Client: The target is a methyltransferase family protein from Halobacteria: MAAETAPTVLDVGCGANKRDPGAIGLDLRAYADVDVVADLDSATGLPFEANRFDEVLAYSVLEHVRDLPQTMAELHRIATPGGTIRGKVPHWRDRNAYVDPTHEQLFDERTFDFWDPTTEHGAMEYFDVEFRVRRARRIRRVQFWKSRPIAFELEVVK

The starting design is an 87-residue minibinder: MKEKEFEIEDRGKKKRFKATYFPESETTSIKDKETGEALISGIKFVKSGEDSAAIYVGDEIFNLDLLAKLSSESQKKLRKEVLKLIQ

In silico complex, binder last:
């Protein structure tokens, strides 16, 4: 049964409730489900070896990092080749993206393309680490007043 | 200084540990009693809910891979034992 294996999932910004109960939970604050208190903006990086996690969950966290390229490179390092980075970020058209004073940047469906050399934006090769964008789409809502964040899924290429 | 020994069954194998807590620095070390290998040396744990302790990673470089190789269930049990020690 999967619950008896060593964790291969990291949940960054997990808050008080990990999305995967078998994951290692990481957050800036020591909430109930947090296993490691760490700062994604730390210059020393995360306390894991390269190629450690098959999946990294990043739900509602990347909008808070000050150095997104540095964070993306660190997630790339700790994820396995072919591993998945999956999560959500607010879309720039949603009010919650810009009213929250703790947000550091805005996101568009094409933001992650800059790390994917197979796209128009990624072909500019701004970054040394490569992802393949498998999905980056606003979620669908029936209620027009609700926010529509971007759900993304990136494959680590190395 | 406070010490405790405890046993965890990890994937059907019994593993014995010795944890040592140093109140002045608020750090904990944990070693495997059979091999003498240090899982964690001089790490700060903080309470993270009712029954667990989280590892606080400051500016120092740590390697958590030995701890991370335990099953998720074993890691939860280990953190519960550490919480009892540091209280």
């Amino acid at each position: 049964m999967a619950a008896e294996t060593a964790p291969t999932v990291l949940d960054v910004g997990c808050g008080a409730n990990k999305r995967d109960p078998g994951a290692i939970g990481l957050d800036l604050r020591a909430y109930a489900d947090v296993d490691v208190v760490a700062d994604l903006d730390s210059a020393t990086g995360l306390p894991f070896e390269a190629n450690r996690f098959d999946e990294v969950l990043a739900y509602s966290v990347l909008e808070h990092v000050r150095d997104l390229p540095q964070t993306m490179a660190e997630l790339h390092r700790i994820a396995t080749p072919g591993g998945t980075i999956r999560g959500k970020v607010p879309h720039w058209r949603d009010r919650n993206a810009y009213v929250d004073p703790t947000h550091e940047q805005l996101f568009d469906e094409r933001t992650f393309d800059f790390w994917d050399p197979t796209t128009e934006h990624g072909a500019m090769e701004y970054f040394d680490v490569e992802f393949r964008v498998r999905r980056a789409r606003r979620i669908r809502r029936v209620q027009f007043w609700k926010s529509r964040p971007i759900a993304f899924e990136l494959e680590v290429v190395k | 200084m406070k010490e405790k020994e405890f046993e965890i069954e990890d994937r059907g194998k019994k593993k014995r540990f010795k944890a040592t807590y140093f109140p002045e620095s608020e750090t904990t070390s944990i070693k495997d009693k059979e091999t003498g290998e240090a899982l964690i040396s001089g790490i700060k744990f903080v309470k993270s809910g009712e029954d667990s302790a989280a590892i606080y990673v400051g500016d120092e470089i740590f390697n958590l891979d030995l701890l991370a190789k335990l099953s998720s269930e074993s890691q939860k049990k280990l953190r519960k034992e550490v919480l009892k020690l540091i209280q």

Where does it sit?

Consultant: The binder's sixth strand pairs with the target's strand edge around D35 and V37. The following loop lies over target P47, and two helices reach toward target E49, R52 and the N-terminal loop. All structures and binding changes here come from computational predictions, not measurements. Each mutant is compared with the parent sequence, the best design so far.

Client: Consider R79H in the binder's second helix, where arginine forms a salt bridge with target D35 and hydrogen-bonds to its backbone. Does it raise, lower, or preserve binding?

Consultant: It lowers predicted binding, and no reliable complex emerges. Histidine is shorter and mostly neutral, so it probably cannot maintain the bridge.

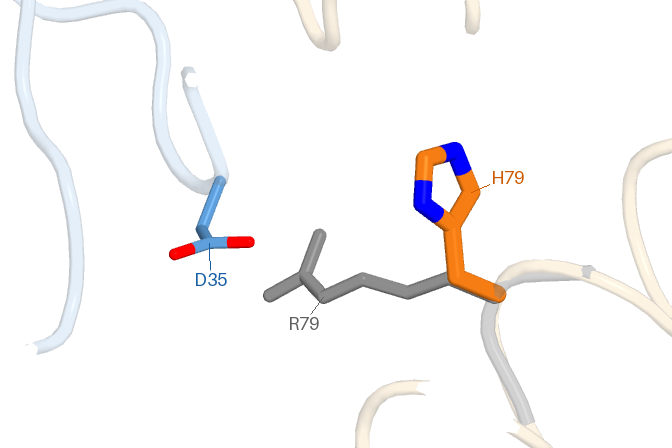
R79H overlaid on the parent near target D35, with the old side chain gray, the new one orange and target residues blue. Throughout, dashed lines are the polar contacts of just the one model drawn; a bond that most other predictions lack is treated as absent in the text.

Client: Binder A54, in the sixth strand, rests against target V34 and D35. Is it true that A54H would leave binding unaffected?

Consultant: No, predicted binding drops, and the binder's placement becomes uncertain. A ring probably crowds the paired strands.

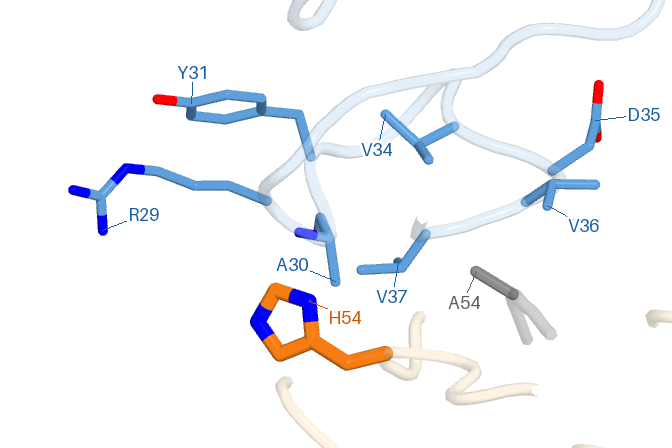
A54H overlaid on the parent, near target Y31 and V34 to V37.

Client: After A54G, at that same contact, does the binder attach better?

Consultant: No, it is predicted to attach less well, with no dependable arrangement. Losing the methyl group may both remove packing and loosen the strand.

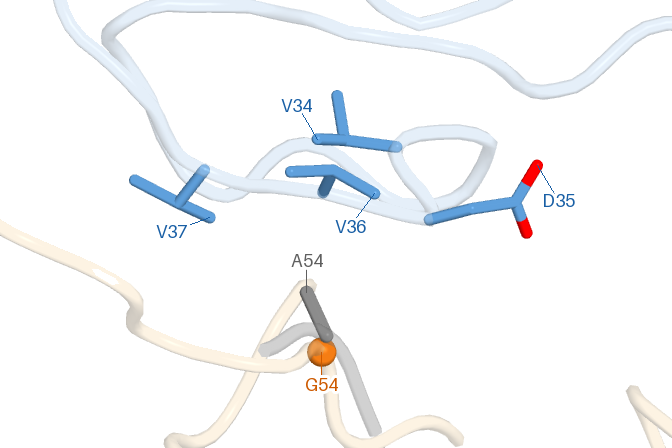
A54G beside target V34 to V37.

Client: Binder A68, in the first helix, hydrogen-bonds through its backbone to target R52. Does A68L raise, lower, or preserve binding?

Consultant: It lowers predicted binding. Leucine's shape may fit poorly here, but there is no trustworthy structure to show why.

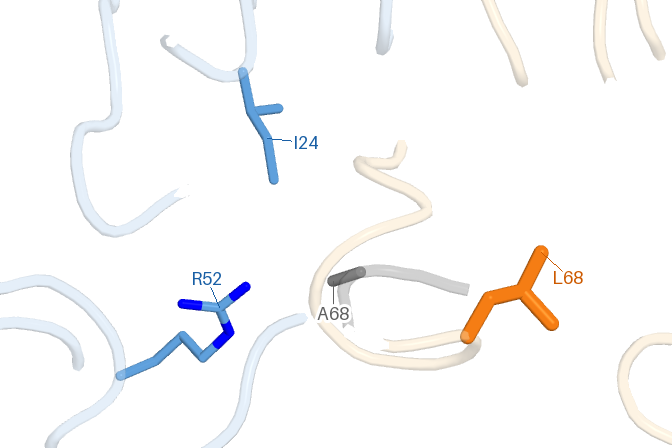
A68L overlaid on the parent, near target I24 and R52.

Client: Would A54E, replacing the alanine against target V34 and D35, leave binding unaffected?

Consultant: No, modelled binding drops, and the docking is unresolved. Glutamate is probably too large, and it brings negative charge toward target D35.

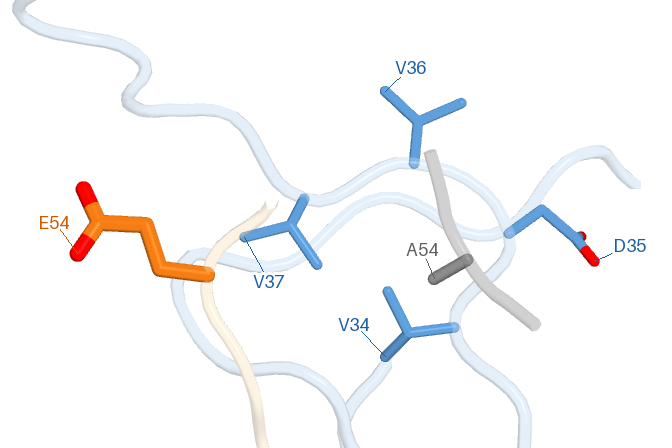
A54E overlaid on the parent, near target V34 to V37.

Client: Binder loop residue R11 leans on target E4. Does R11H attach better?

Consultant: No, it is expected to attach less well, and its position is unclear. A long, positive side chain may suit that acidic neighbor better.

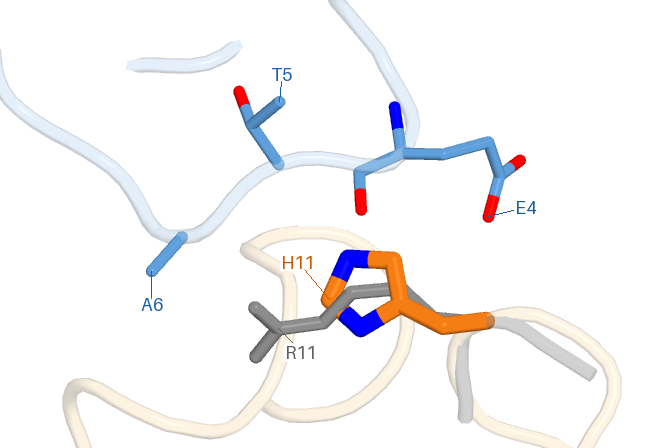
R11H overlaid on the parent, near target E4, T5 and A6.

Client: Consider E73R in the second helix, where the binder's glutamate sits near the like-charged target E4. What happens to binding?

Consultant: Predicted binding is preserved, so the parent sequence stays. Arginine forms a salt bridge with target E4, plus packing and a backbone hydrogen bond with target A3. Contacts with a probably flexible terminus may be worth little.

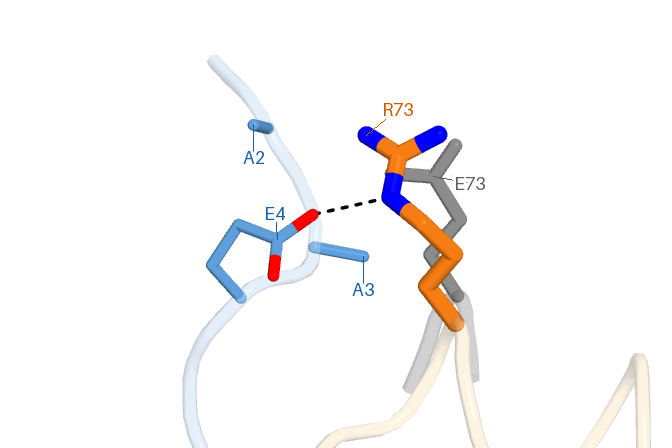
E73R beside target A2, A3 and E4.

Client: Binder loop residue V57 pairs its backbone with target V37 and touches A38 and P47. Would V57F leave binding unaffected?

Consultant: No, predicted binding drops, with no convincing complex. The larger ring could pry the backbones apart.

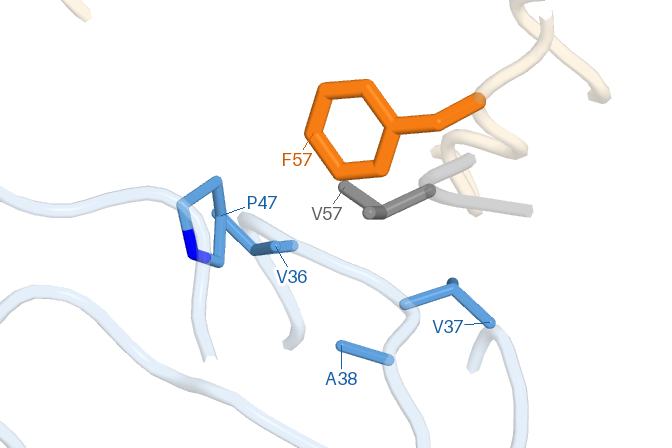
V57F overlaid on the parent, near target V37, A38 and P47.

Client: Binder loop residue F62 only grazes target P47. After F62P, does the binder attach better?

Consultant: Yes, far better in the prediction, and this mutant becomes the parent sequence. Binder P62 and I61 both settle against target P47, although binder D65 loses its packing with target E49, and binder A68 its bond to target R52. Proline probably holds the loop in a shape that fits.

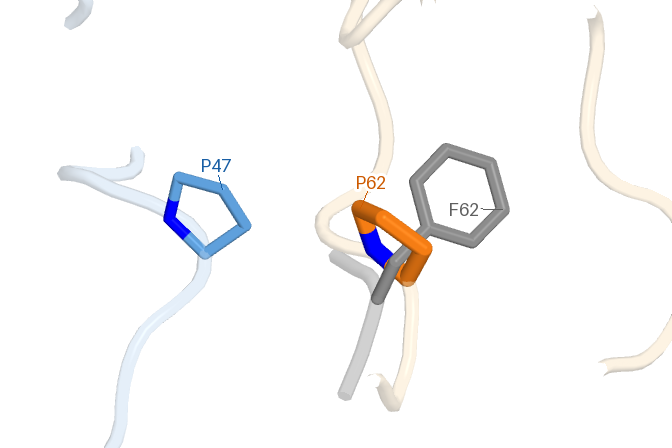
F62P beside target P47.

Client: Consider K47W in the fifth strand, where lysine just brushes target A30. Does it raise, lower, or preserve binding?

Consultant: It lowers predicted binding sharply, leaving no reliable placement. So slight a contact does not explain the loss.

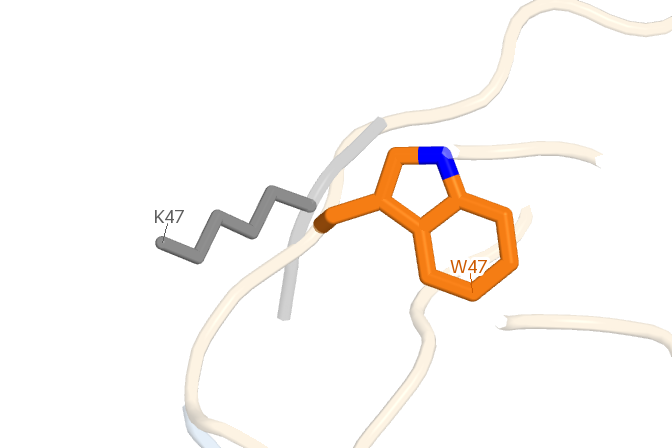
K47W, with no target residue close enough to draw.

Client: Binder P62 now rests on target P47. Is it true that P62L would leave binding unaffected?

Consultant: No, computed binding falls steeply, and the complex becomes uncertain. Both leucine and phenylalanine trail proline, suggesting that loop geometry matters more than hydrophobic bulk.

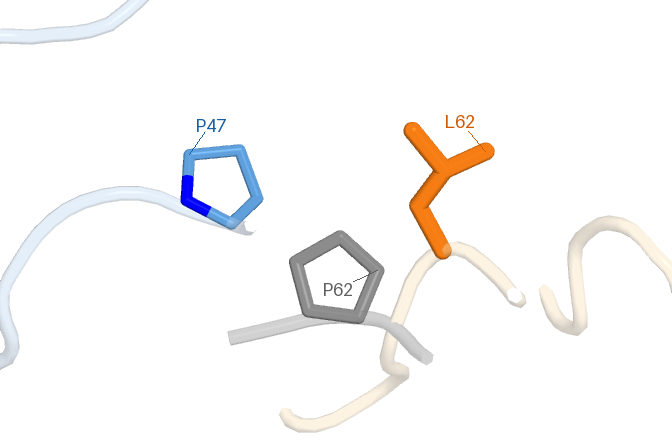
P62L overlaid on the parent, near target P47.

Client: Binder Q75, in the second helix, hardly reaches target P7. Does Q75R attach better?

Consultant: Yes, it is predicted to, and the replacement joins F62P in the parent sequence. Arginine lies against target I24, forms a salt bridge with D35 and hydrogen-bonds to the A23 backbone. These gains apparently outweigh the nearby positive charge of target K18. Elsewhere, binder R11 and G49 gain hydrogen bonds to target T5 and A30, while binder S48 loses its bond to target V34, and binder A54 and R79 lose packing with target D35.

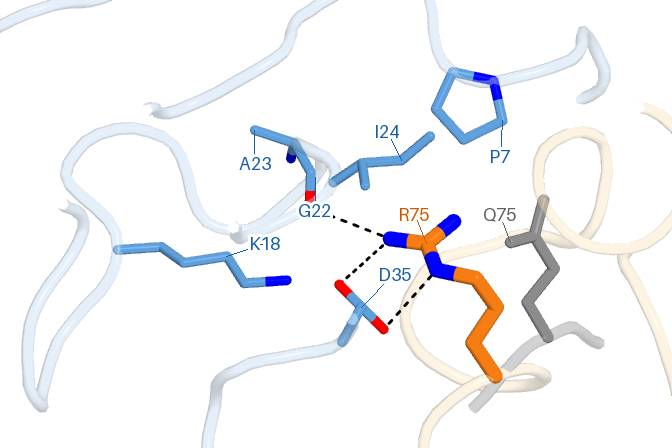
Q75R among target K18, A23, I24 and D35.

Client: Consider L64E, replacing a loop leucine that contacts target V36 and P47. Which way does binding go?

Consultant: Predicted binding is much lower, with no credible docking. Burying a charge against this nonpolar patch is probably costly.

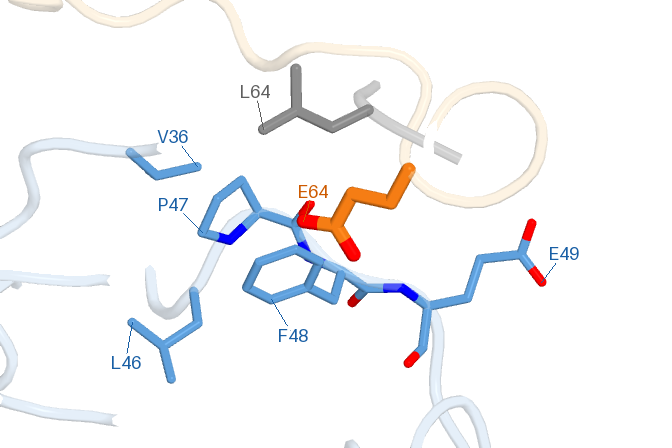
L64E overlaid on the parent, near target V36, P47 and F48.

Client: Binder D65, in the first helix, touches target E49 despite their like charges. Would D65V leave binding unaffected?

Consultant: No, modelled binding drops greatly. Valine scarcely reaches target E49, binder R11 loses contact with target E4, and binder R79 loses a bond to the target V34 backbone. Aspartate may support the start of the helix, which could matter more than the repulsion.

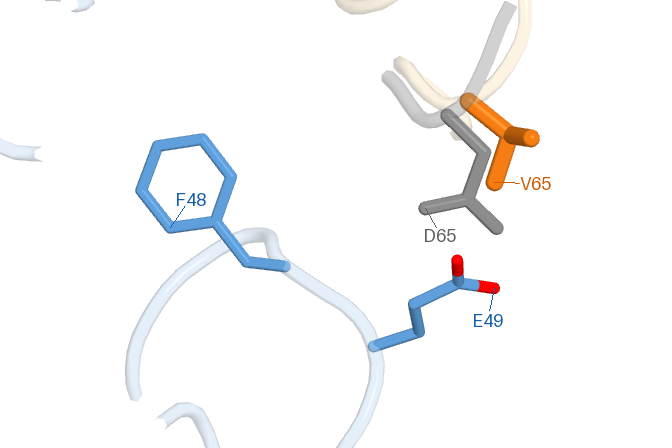
D65V beside target F48 and E49.

Client: Binder loop residue S71 makes only glancing contact with target P7. After S71Y, does the binder attach better?

Consultant: No, it is predicted to attach less well. Tyrosine meets target P7, I24, D35, V36 and F48, but the binder shifts. Despite some other new packing, it loses hydrogen bonds to target T5 and A30, and binder V57 leaves target A38. Making room for the ring seems to cost more than it returns.

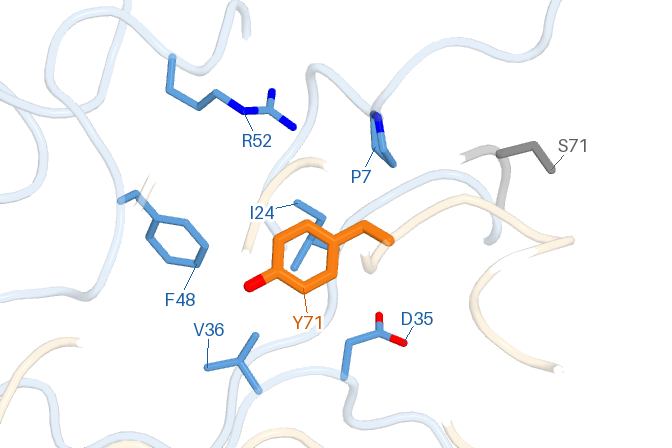
S71Y, with the parent overlaid on the new pose, near target P7, I24, D35, V36 and F48.

Client: Consider A68I. In the current parent sequence, this alanine's backbone bonds to target R52. Does it raise, lower, or preserve binding?

Consultant: It raises predicted binding greatly and is carried forward. Isoleucine nestles against target I24, F48 and R52, probably filling a largely hydrophobic hollow. Leucine's loss here may reflect its different branching or its earlier parent sequence.

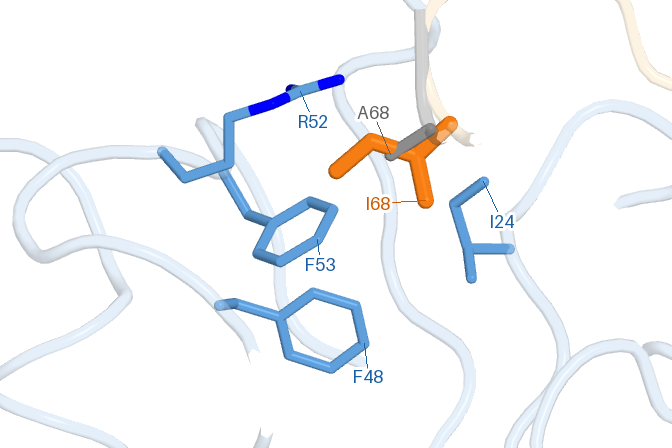
A68I among target I24, F48, R52 and F53.

Client: Binder A54 now touches target V34. Would A54S leave binding unaffected?

Consultant: Yes, essentially unaffected in the prediction, so alanine stays. Serine keeps the contact and adds a hydrogen bond to the target V34 backbone. Given the losses with histidine, glutamate and glycine, the position seems to need a small side chain.

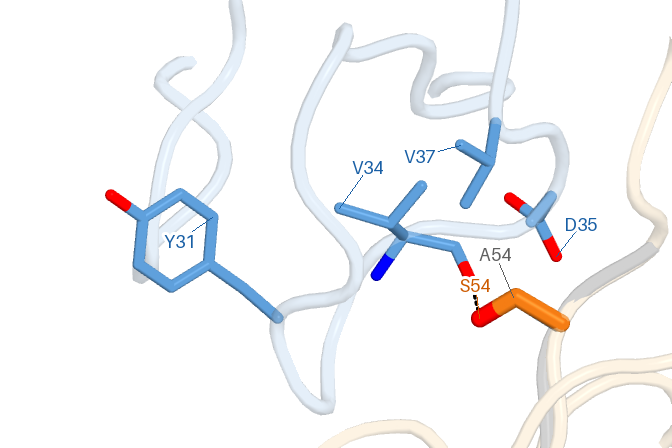
A54S beside target Y31, V34, D35 and V37.

Client: Which design is best overall?

Consultant: F62P/A68I/Q75R, which has a confidently modelled interface and far better predicted binding than the start: MKEKEFEIEDRGKKKRFKATYFPESETTSIKDKETGEALISGIKFVKSGEDSAAIYVGDEIPNLDLLIKLSSESRKKLRKEVLKLIQ

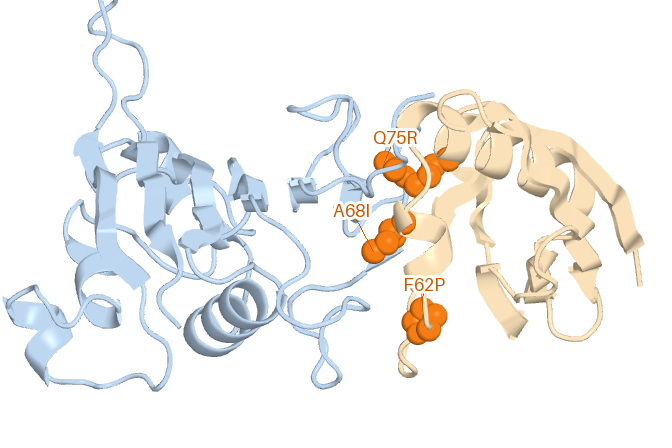
The final complex, with the target pale blue, the binder pale orange and the replaced side chains as orange spheres.

Client: What does this target want from a binder?

Consultant: The predictions favor backbone pairing from binder I55 and V57 to target D35 and V37, with alanine or serine at binder position 54. Around target P47 they favor a nonpolar binder loop of V57, I61, L64 and especially proline at 62. Isoleucine at binder 68 suits the patch at target I24 and F48, while arginines at binder 75 and 79 complement target D35.

They also favor keeping binder R11, K47 and D65, for less obvious reasons. They disfavor large rings at binder 54, 57 and 71, glycine at 54, and glutamate at 54 or 64. Extra contacts offer no predicted gain here when they involve only the target's N-terminal tip or displace the binder.